The target is a transcriptional regulator from Halorussus.

Target sequence: MVNLDPHPSNRDEQPSEEDFASAVEYLDTATTTVAERVGCGYDSAYYYLNKLEEDGVVRSEKIGNSLVWHAD

Starting antibody Fv, numbered sequentially along each chain: VH: QVQLVQSGAEVKKPGASVKVSCKASGYDVTGMLIHWVRQAPGQGLEWMGTIDLRHGAANYAQKFQGRVSMTRDTSTSTVYMELSSLRYEDTAVYYCARFAFDYIDPDGGDPEPGEDYWGQGTLVTVSS VL: QSVLTQPASVSGSPGQSITISCTGTSSDVGGFNYVSWYQQHPGKAPKLMIYEVNKRPSGVSSRFSGSKSGNTASLTISGLQAEDEADYYCFSSAKYPSSVFGGGTKLTVL

Folding the sequences together gives this model.
């Protein structure tokens, strides 16, 4: 597991788009779980997962009121 | 420049419902997540939930489960918060907001992360 | 439902430094760096002053700084000015979907 540090958000480290893609590839999962694995806030995870979806790297599935993210 | 413009003040009776709108303008709607936060007179801020403009997915604070419904209309870039079975303690100013998020580079073309945007607030008064 | 604990009020004189605390648990404050601070003047919407514990948005004065130690986040305002008189709220997104605000602190500038 490259770049999936439980607490990557120290002062000198920022998560990358690759970290979000890797988290989804590891788990088909909700936005909250992706945020926890990447070590960022929910709004950051949500924003970048949508960017990755636009790029075809991930896709979303709406289950009730929640989203589940899948790797493409 | 991003703006969130909310619908006007409302007066409702106990047991009724209220639906507050929040229209986004000047903002790229891709990936937009809107939070709803309320504030009763003289009280603190209370988070109610989120609505995803793009997918229509919503998450609600447990306190409001069963009474709140958040929806969107992508053609007008508008989200809605509906609160039902109103009680006197629901009297509050209701805000919509886009919260700040961390900037995640690779190339710096993203919107201005680290900034928040709030609507002007909508006073909902519940009285007999 | 967890609540972030803030003092109800703090006061200071112009030119002084003051600190507002926000105490939670390891599951919201201690284990994550996703604490934000909001300033609210009467009749206005909140304004973000600090995010991710210690980062300032563009346009926020360097007089505002944030830190964290254990389960307590702190907002420090140096060189206190009359316009700093406002309510201040901490917020944590780490405990989503139950994101939570602190109870708020009224800052009075004497």
């Amino acid at each position: 597991m490259v770049n999936l540090d439980p607490h990557p958000s120290n002062r000198d480290e920022q998560p990358s788009e690759e970290d979000f893609a890797s988290a989804v590839e590891y788990l088909d999962t909700a936005t909250t779980t992706v945020a926890e694995r990447v070590g960022c806030g929910y709004d950051s995870a949500y924003y970048y997962l949508n960017k990755l979806e636009e790029d075809g790297v991930v896709r979303s599935e709406k289950i009730g009121n929640s989203l589940v993210w899948h790797a493409d | 420049q991003v703006q969130l413009v909310q619908s006007g003040a409302e007066v409702k009776k106990p047991g009724a419902s209220v639906k507050v709108s929040c229209k986004a303008s000047g903002y790229d709607v891709t990936g937009m997540l809107i939070h709803w936060v309320r504030q009763a007179p003289g009280q603190g801020l209370e988070w109610m939930g989120t609505i995803d403009l793009r997918h229509g997915a919503a998450n609600y604070a447990q306190k409001f489960q069963g009474r709140v419904s958040m929806t969107r209309d992508t053609s007008t870039s508008t989200v809605y918060m509906e609160l039902s079975s109103l009680r006197y303690e629901d009297t509050a100013v209701y805000y919509c907001a886009r919260f700040a998020f961390d900037y995640i580079d690779p190339d710096g073309g993203d919107p201005e992360p680290g900034e928040d945007y709030w609507g002007q607030g909508t006073l909902v008064t519940v009285s007999s | 439902q967890s609540v972030l604990t803030q003092p109800a009020s703090v006061s200071g004189s112009p030119g002084q430094s003051i600190t507002i605390s926000c105490t939670g648990t390891s599951s919201d404050v201690g284990g994550f760096n996703y604490v934000s601070w909001y300033q609210q003047h009467p009749g206005k919407a909140p304004k973000l002053m600090i995010y991710e514990v210690n980062k300032r948005p563009s346009g926020v004065s360097s007089r505002f700084s944030g830190s964290k130690s254990g389960n307590t986040a702190s907002l420090t305002i140096s060189g206190l000015q009359a316009e700093d008189e406002a309510d201040y709220y901490c917020f944590s997104s780490a405990k989503y979907p139950s994101s939570v605000f602190g109870g708020g602190t009224k800052l009075t500038v004497l």

Every structure and binding outcome here came from prediction, and nothing was measured experimentally.

## Round 1

Heavy A57V in CDR-H2, with light K95W and Y96K in CDR-L3, was predicted to boost binding. Heavy A57 had rested on target L67, and the larger valine also reached K62 and N65. Light K95 had no stable contact, whereas tryptophan laid its broad ring against target T32, A35 and E36. Light Y96K gave up most of the tyrosine's packing on target T32 and Y42.

The added nonpolar contact may have outweighed that loss, but the pose also shifted and no mutation could be credited individually. All three entered the parent sequence.

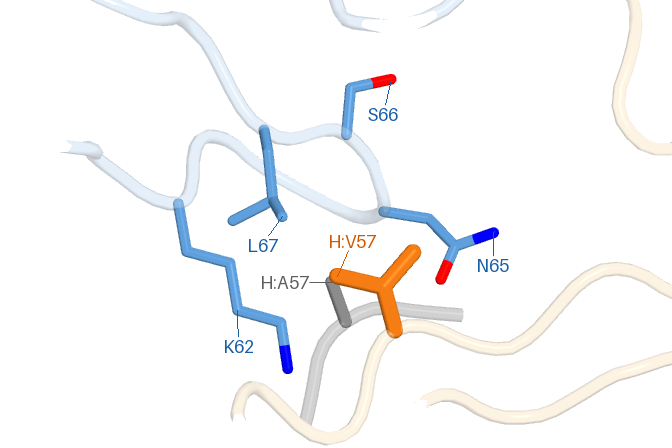
Heavy A57V beside target K62, N65 and L67, with the old side chain gray, the new one orange and target residues blue. Throughout, dashed lines are the polar contacts of just the one model drawn; some don't hold up in repeat predictions, and the text doesn't count them.

## Round 2

Computed binding went down with heavy F99N (CDR-H3), light G31R (CDR-L1) and light P97T (CDR-L3). Heavy 99 only grazed target D43 in either form. Light R31 gained a salt bridge to target E36, but light T97 lost the proline's packing on target Y42, and light W95 came off A35. Looser CDR-L3 packing may have cost more than the salt bridge returned. The set was dropped.

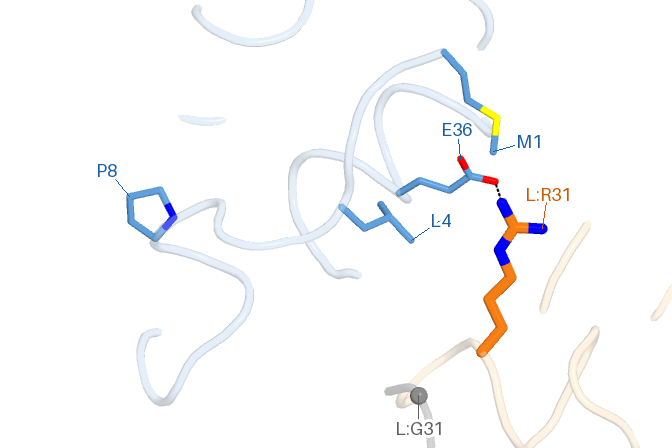
Light G31R with target P8 and E36.

## Round 3

Heavy T30N and G31S in CDR-H1, together with light P97R, were predicted to diminish binding sharply and were discarded. In the parent sequence, heavy T30 had hydrogen-bonded to target E54, heavy G31 had skimmed Y46, Y47 and N50, and light P97 had packed against Y42. The variant had no reliable pose, so its contacts could not identify the cause.

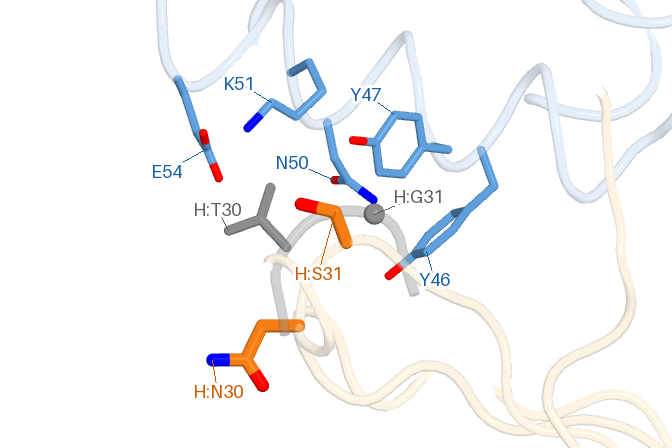
Heavy T30N and G31S near target Y46, Y47, N50, K51 and E54.

## Round 4

Light G31A left computed binding about where it was. Glycine had only brushed target S9, and alanine made no lasting contact, suggesting that a methyl group had little to reach here. Glycine stayed.

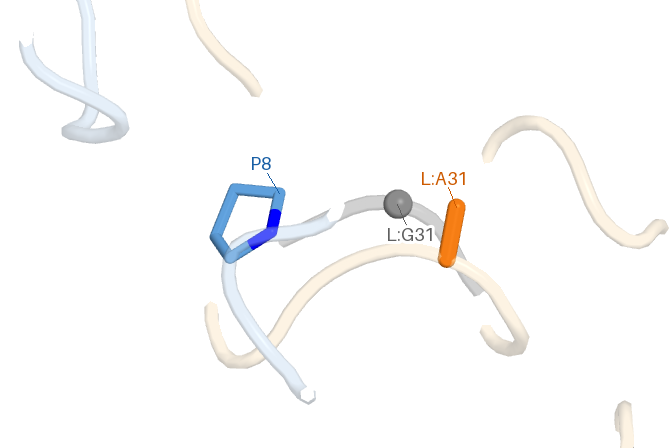
Light G31A near target P8.

## Round 5

Light Y34Q, in CDR-L1, was predicted to be neutral. Tyrosine had covered target loop residues C40 and G41, while glutamine kept only G41. The ring's extra coverage apparently added little, and the parent sequence was unchanged.

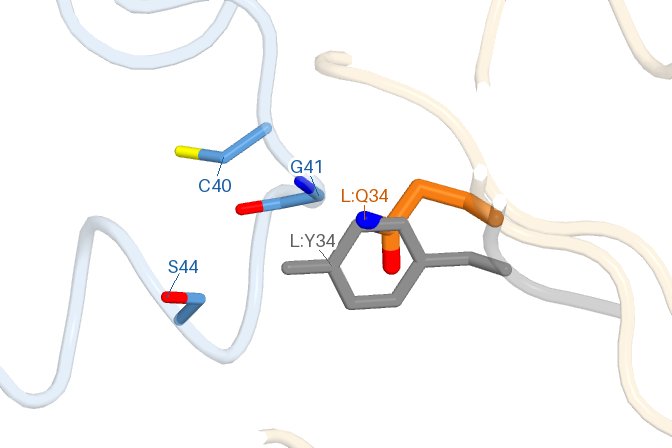
Light Y34Q with target C40, G41 and S44.

## Round 6

With heavy L33I in CDR-H1, computed binding went up. Both isomers packed against target Y42, D43 and Y46, so the contacts at this position did not explain the gain. Isoleucine branches closer to the backbone and may have fitted that surface better. CDR-H3 also readjusted: heavy D102 gained hydrogen bonds to target G41 and S44, while its neighbors lost some packing. The mutation was carried forward.

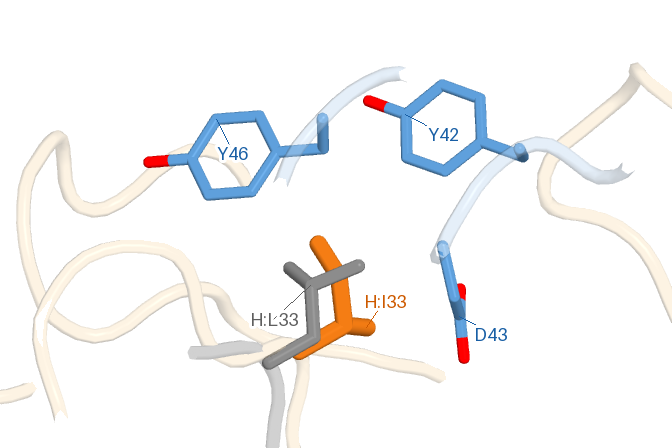
Heavy L33I against target Y42, D43 and Y46.

## Round 7

Combining heavy F99Y, Y103W and D105E in CDR-H3 made little difference to computed binding. Heavy 99 remained barely in reach of target D43. At heavy 103, tryptophan kept target Q14 and P15 and added E13, but lost F20, Y48 and a hydrogen bond to the P15 backbone. Heavy D105 had packed on target Y48 near the like-charged E17, and glutamate only grazed both. Gains and losses may have canceled, and none of the three was kept.

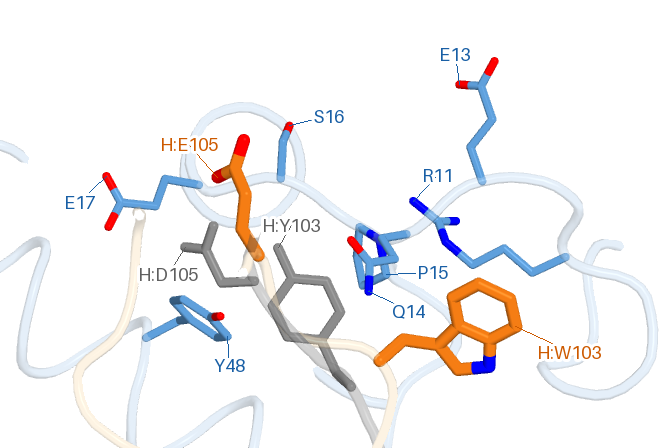
Heavy Y103W and D105E near target E13, Q14, P15, E17 and Y48.

## Round 8

Heavy I33A, plus heavy R54W and N59S in CDR-H2, was predicted to be strongly deleterious. No dependable pose emerged. Alanine shortened a side chain that had packed on target Y42, D43 and Y46, and tryptophan replaced an arginine that had hydrogen-bonded to N50 and paired with E53. Heavy N59 had hardly touched target Y42. The first two mutations seemed likelier causes, though neither was isolated, and the set was rejected.

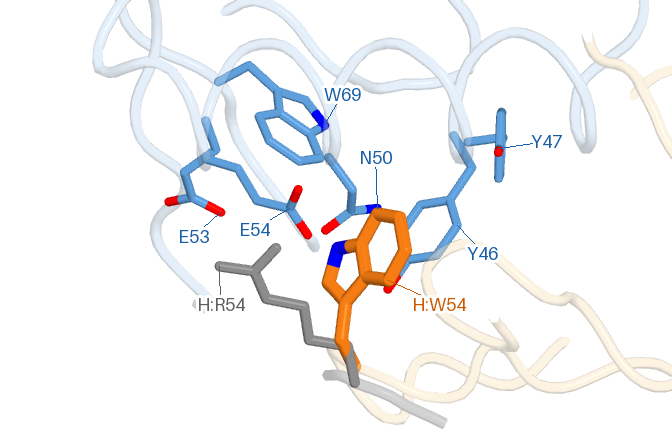
Heavy R54W, laid onto the parent's pose, near target Y46, N50, E53 and E54.

## Round 9

On its own, heavy G31S was predicted to be neutral. Serine turned glycine's glancing contacts into packing on target Y47, apparently too small an addition to matter, and was not adopted. This suggested that serine alone did not account for the drop in round 3.

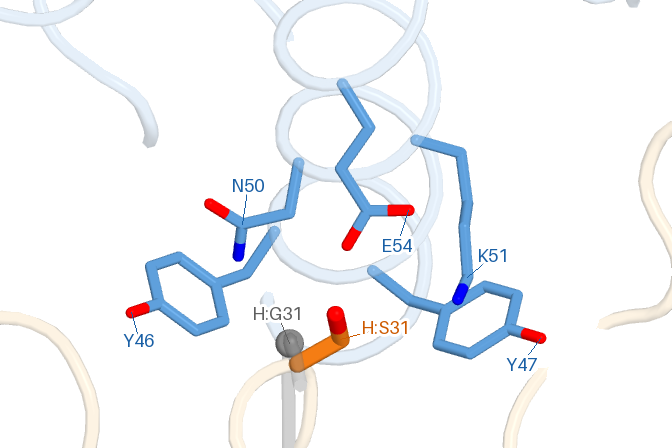
Heavy G31S near target Y47, N50, K51 and E54.

## Round 10

Heavy G31R was predicted to be beneficial. Where glycine had barely met the target helix, arginine stretched along Y47, N50 and K51, hydrogen-bonded to Y47 and formed a salt bridge with E54. Heavy R54 also paired with target E54, although heavy D102 lost several contacts. A long side chain ending in a positive charge probably suited this patch by supplying both packing and a partner for the acid. Arginine joined the parent sequence.

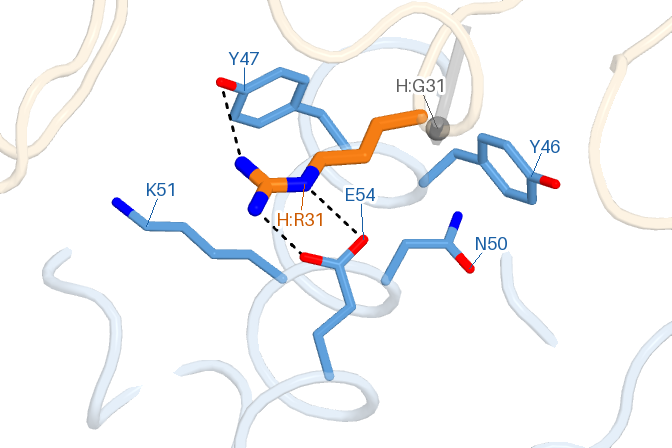
Heavy G31R with target Y47, N50, K51 and E54.

## Round 11

Computed binding held steady with light Y34F. Removing the hydroxyl eliminated hydrogen bonds to the backbone of target G39 and C40, while the ring stayed on C40 and G41 and also met P8. Taken with the glutamine result, this suggested that neither hydroxyl nor ring was essential. Tyrosine was retained.

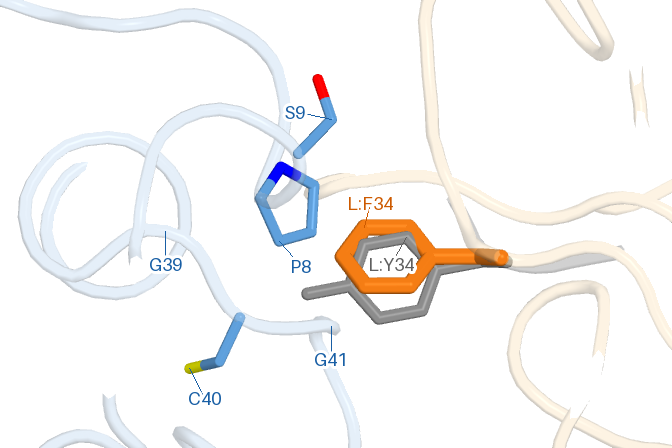
Light Y34F with target P8, G39, C40 and G41.

## Round 12

Heavy R31H was predicted to diminish binding. Histidine still packed on target Y47, N50 and K51, but it lost the hydrogen bond to Y47 and offered E54 a hydrogen bond in place of a salt bridge. Since histidine is shorter and mostly uncharged at neutral pH, arginine's charge and reach probably mattered beyond packing alone, consistent with serine's lack of effect. Arginine stayed.

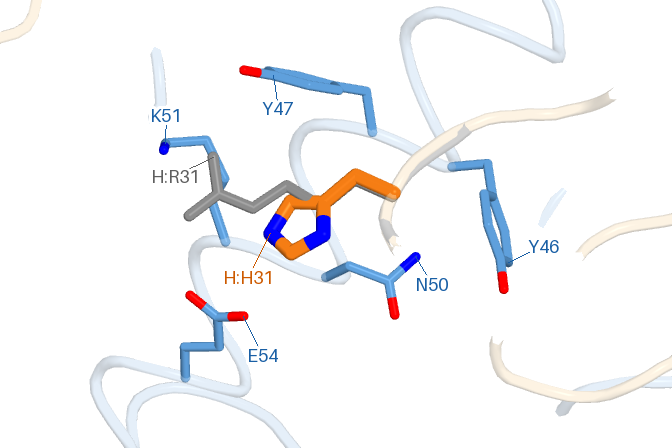
Heavy R31H with target Y47, N50, K51 and E54.

## Round 13

Heavy D102P, I104P and G109F, all in CDR-H3, sent computed binding down. Heavy P102 packed on target S44, which aspartate had only grazed, and heavy 109 made no stable contact either way. Heavy I104 had nestled against target P15, S16, F20 and Y48, with a backbone hydrogen bond to Y48, and proline lost nearly all of this. That was a plausible cause, though two prolines could also have constrained the loop unfavorably. The mutations were set aside.

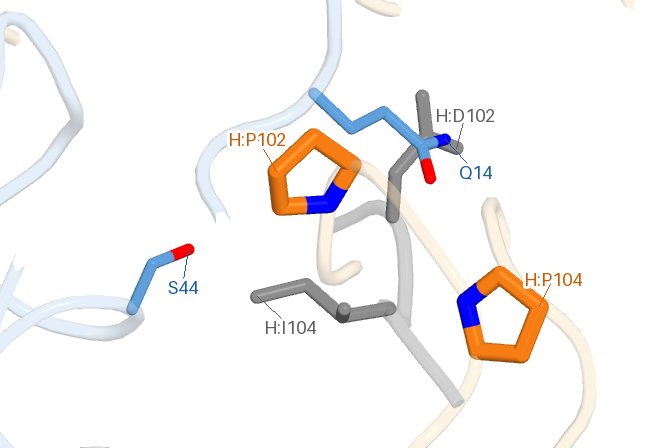
Heavy D102P and I104P near target Q14 and S44, with the old binder laid onto the new pose.

## Round 14

Heavy G108Y in CDR-H3 had no clear effect on computed binding. Tyrosine packed on target Y48 and K51, whereas glycine had scarcely reached K51. Elsewhere in the loop, heavy D102 regained contacts while heavy F101, Y103 and I104 each lost some, perhaps leaving no net benefit. Glycine was kept.

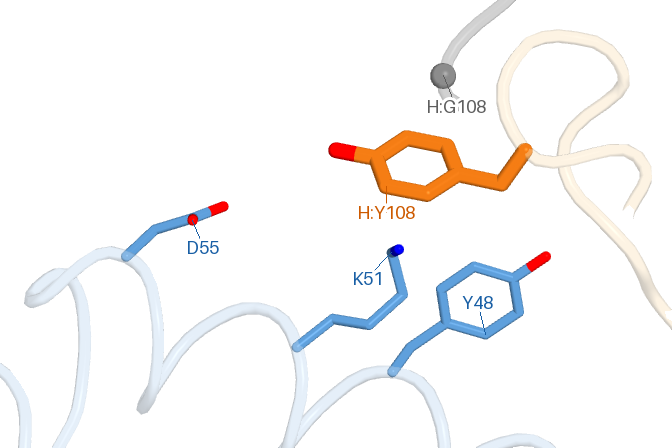
Heavy G108Y near target Y48, K51 and D55.

## Round 15

Heavy D28R in CDR-H1 was predicted to be neutral and was not carried forward. Aspartate's hydrogen bond to target Y47 gave way to arginine packing on the same residue. Unlike heavy R31, this arginine formed no salt bridge with target E54, which may explain why the added positive charge did not help.

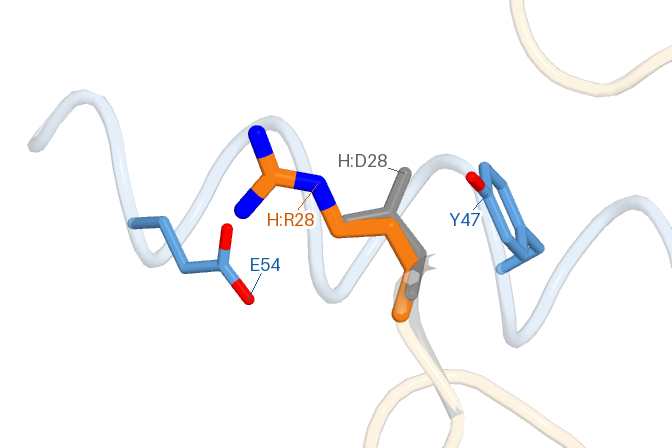
Heavy D28R near target Y47 and E54.

## What the predictions favor

The best design was the parent sequence from round 10, carrying heavy G31R, L33I and A57V and light K95W and Y96K. Its computed binding was far better than that of the starting antibody, with moderate confidence in the modelled interface.

Final sequence: VH: QVQLVQSGAEVKKPGASVKVSCKASGYDVTRMIIHWVRQAPGQGLEWMGTIDLRHGVANYAQKFQGRVSMTRDTSTSTVYMELSSLRYEDTAVYYCARFAFDYIDPDGGDPEPGEDYWGQGTLVTVSS VL: QSVLTQPASVSGSPGQSITISCTGTSSDVGGFNYVSWYQQHPGKAPKLMIYEVNKRPSGVSSRFSGSKSGNTASLTISGLQAEDEADYYCFSSAWKPSSVFGGGTKLTVL

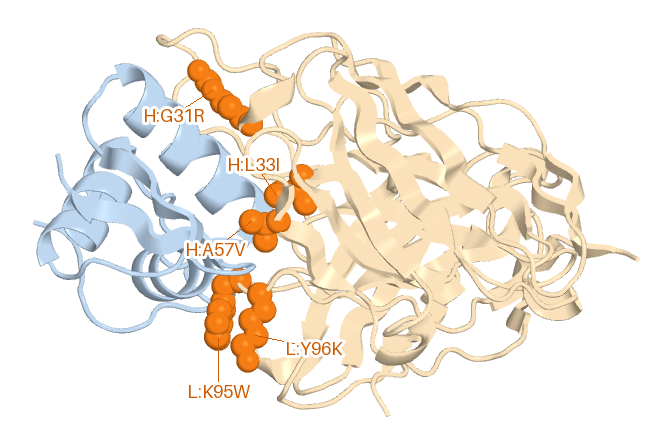
The final complex, with the target pale blue, the binder pale orange and side chains that differ from the start as orange spheres.

The predictions centered on the target helix running from Y42 to E54. The clearest preferences were a beta-branched hydrophobe, isoleucine, at heavy 33 against target Y42, D43 and Y46, and a long, positive arginine at heavy 31 reaching E54. Heavy R54 also paired with that acid. Polar partners completed this face, with heavy H35 bonding to target D43, heavy D52 and H55 to Y46, and heavy D110 to Y47, Y48 and K51, though these were never varied.

Around that core, the favored design placed nonpolar side chains: heavy F101 on target Y47, heavy I104 on F20 and Y48, heavy V57 on L67, light W95 on A35 and E36, and light P97 on T32 and Y42. Support for these was weaker, as they were either untested or changed only in groups.

The predictions argued against histidine in place of heavy R31 and, less directly, against combinations that shrank heavy I33, removed heavy R54, replaced light P97 or put prolines into CDR-H3. Light 34 tolerated both substitutions tried, and extra bulk at heavy 108 or positive charge at heavy 28 brought no predicted gain.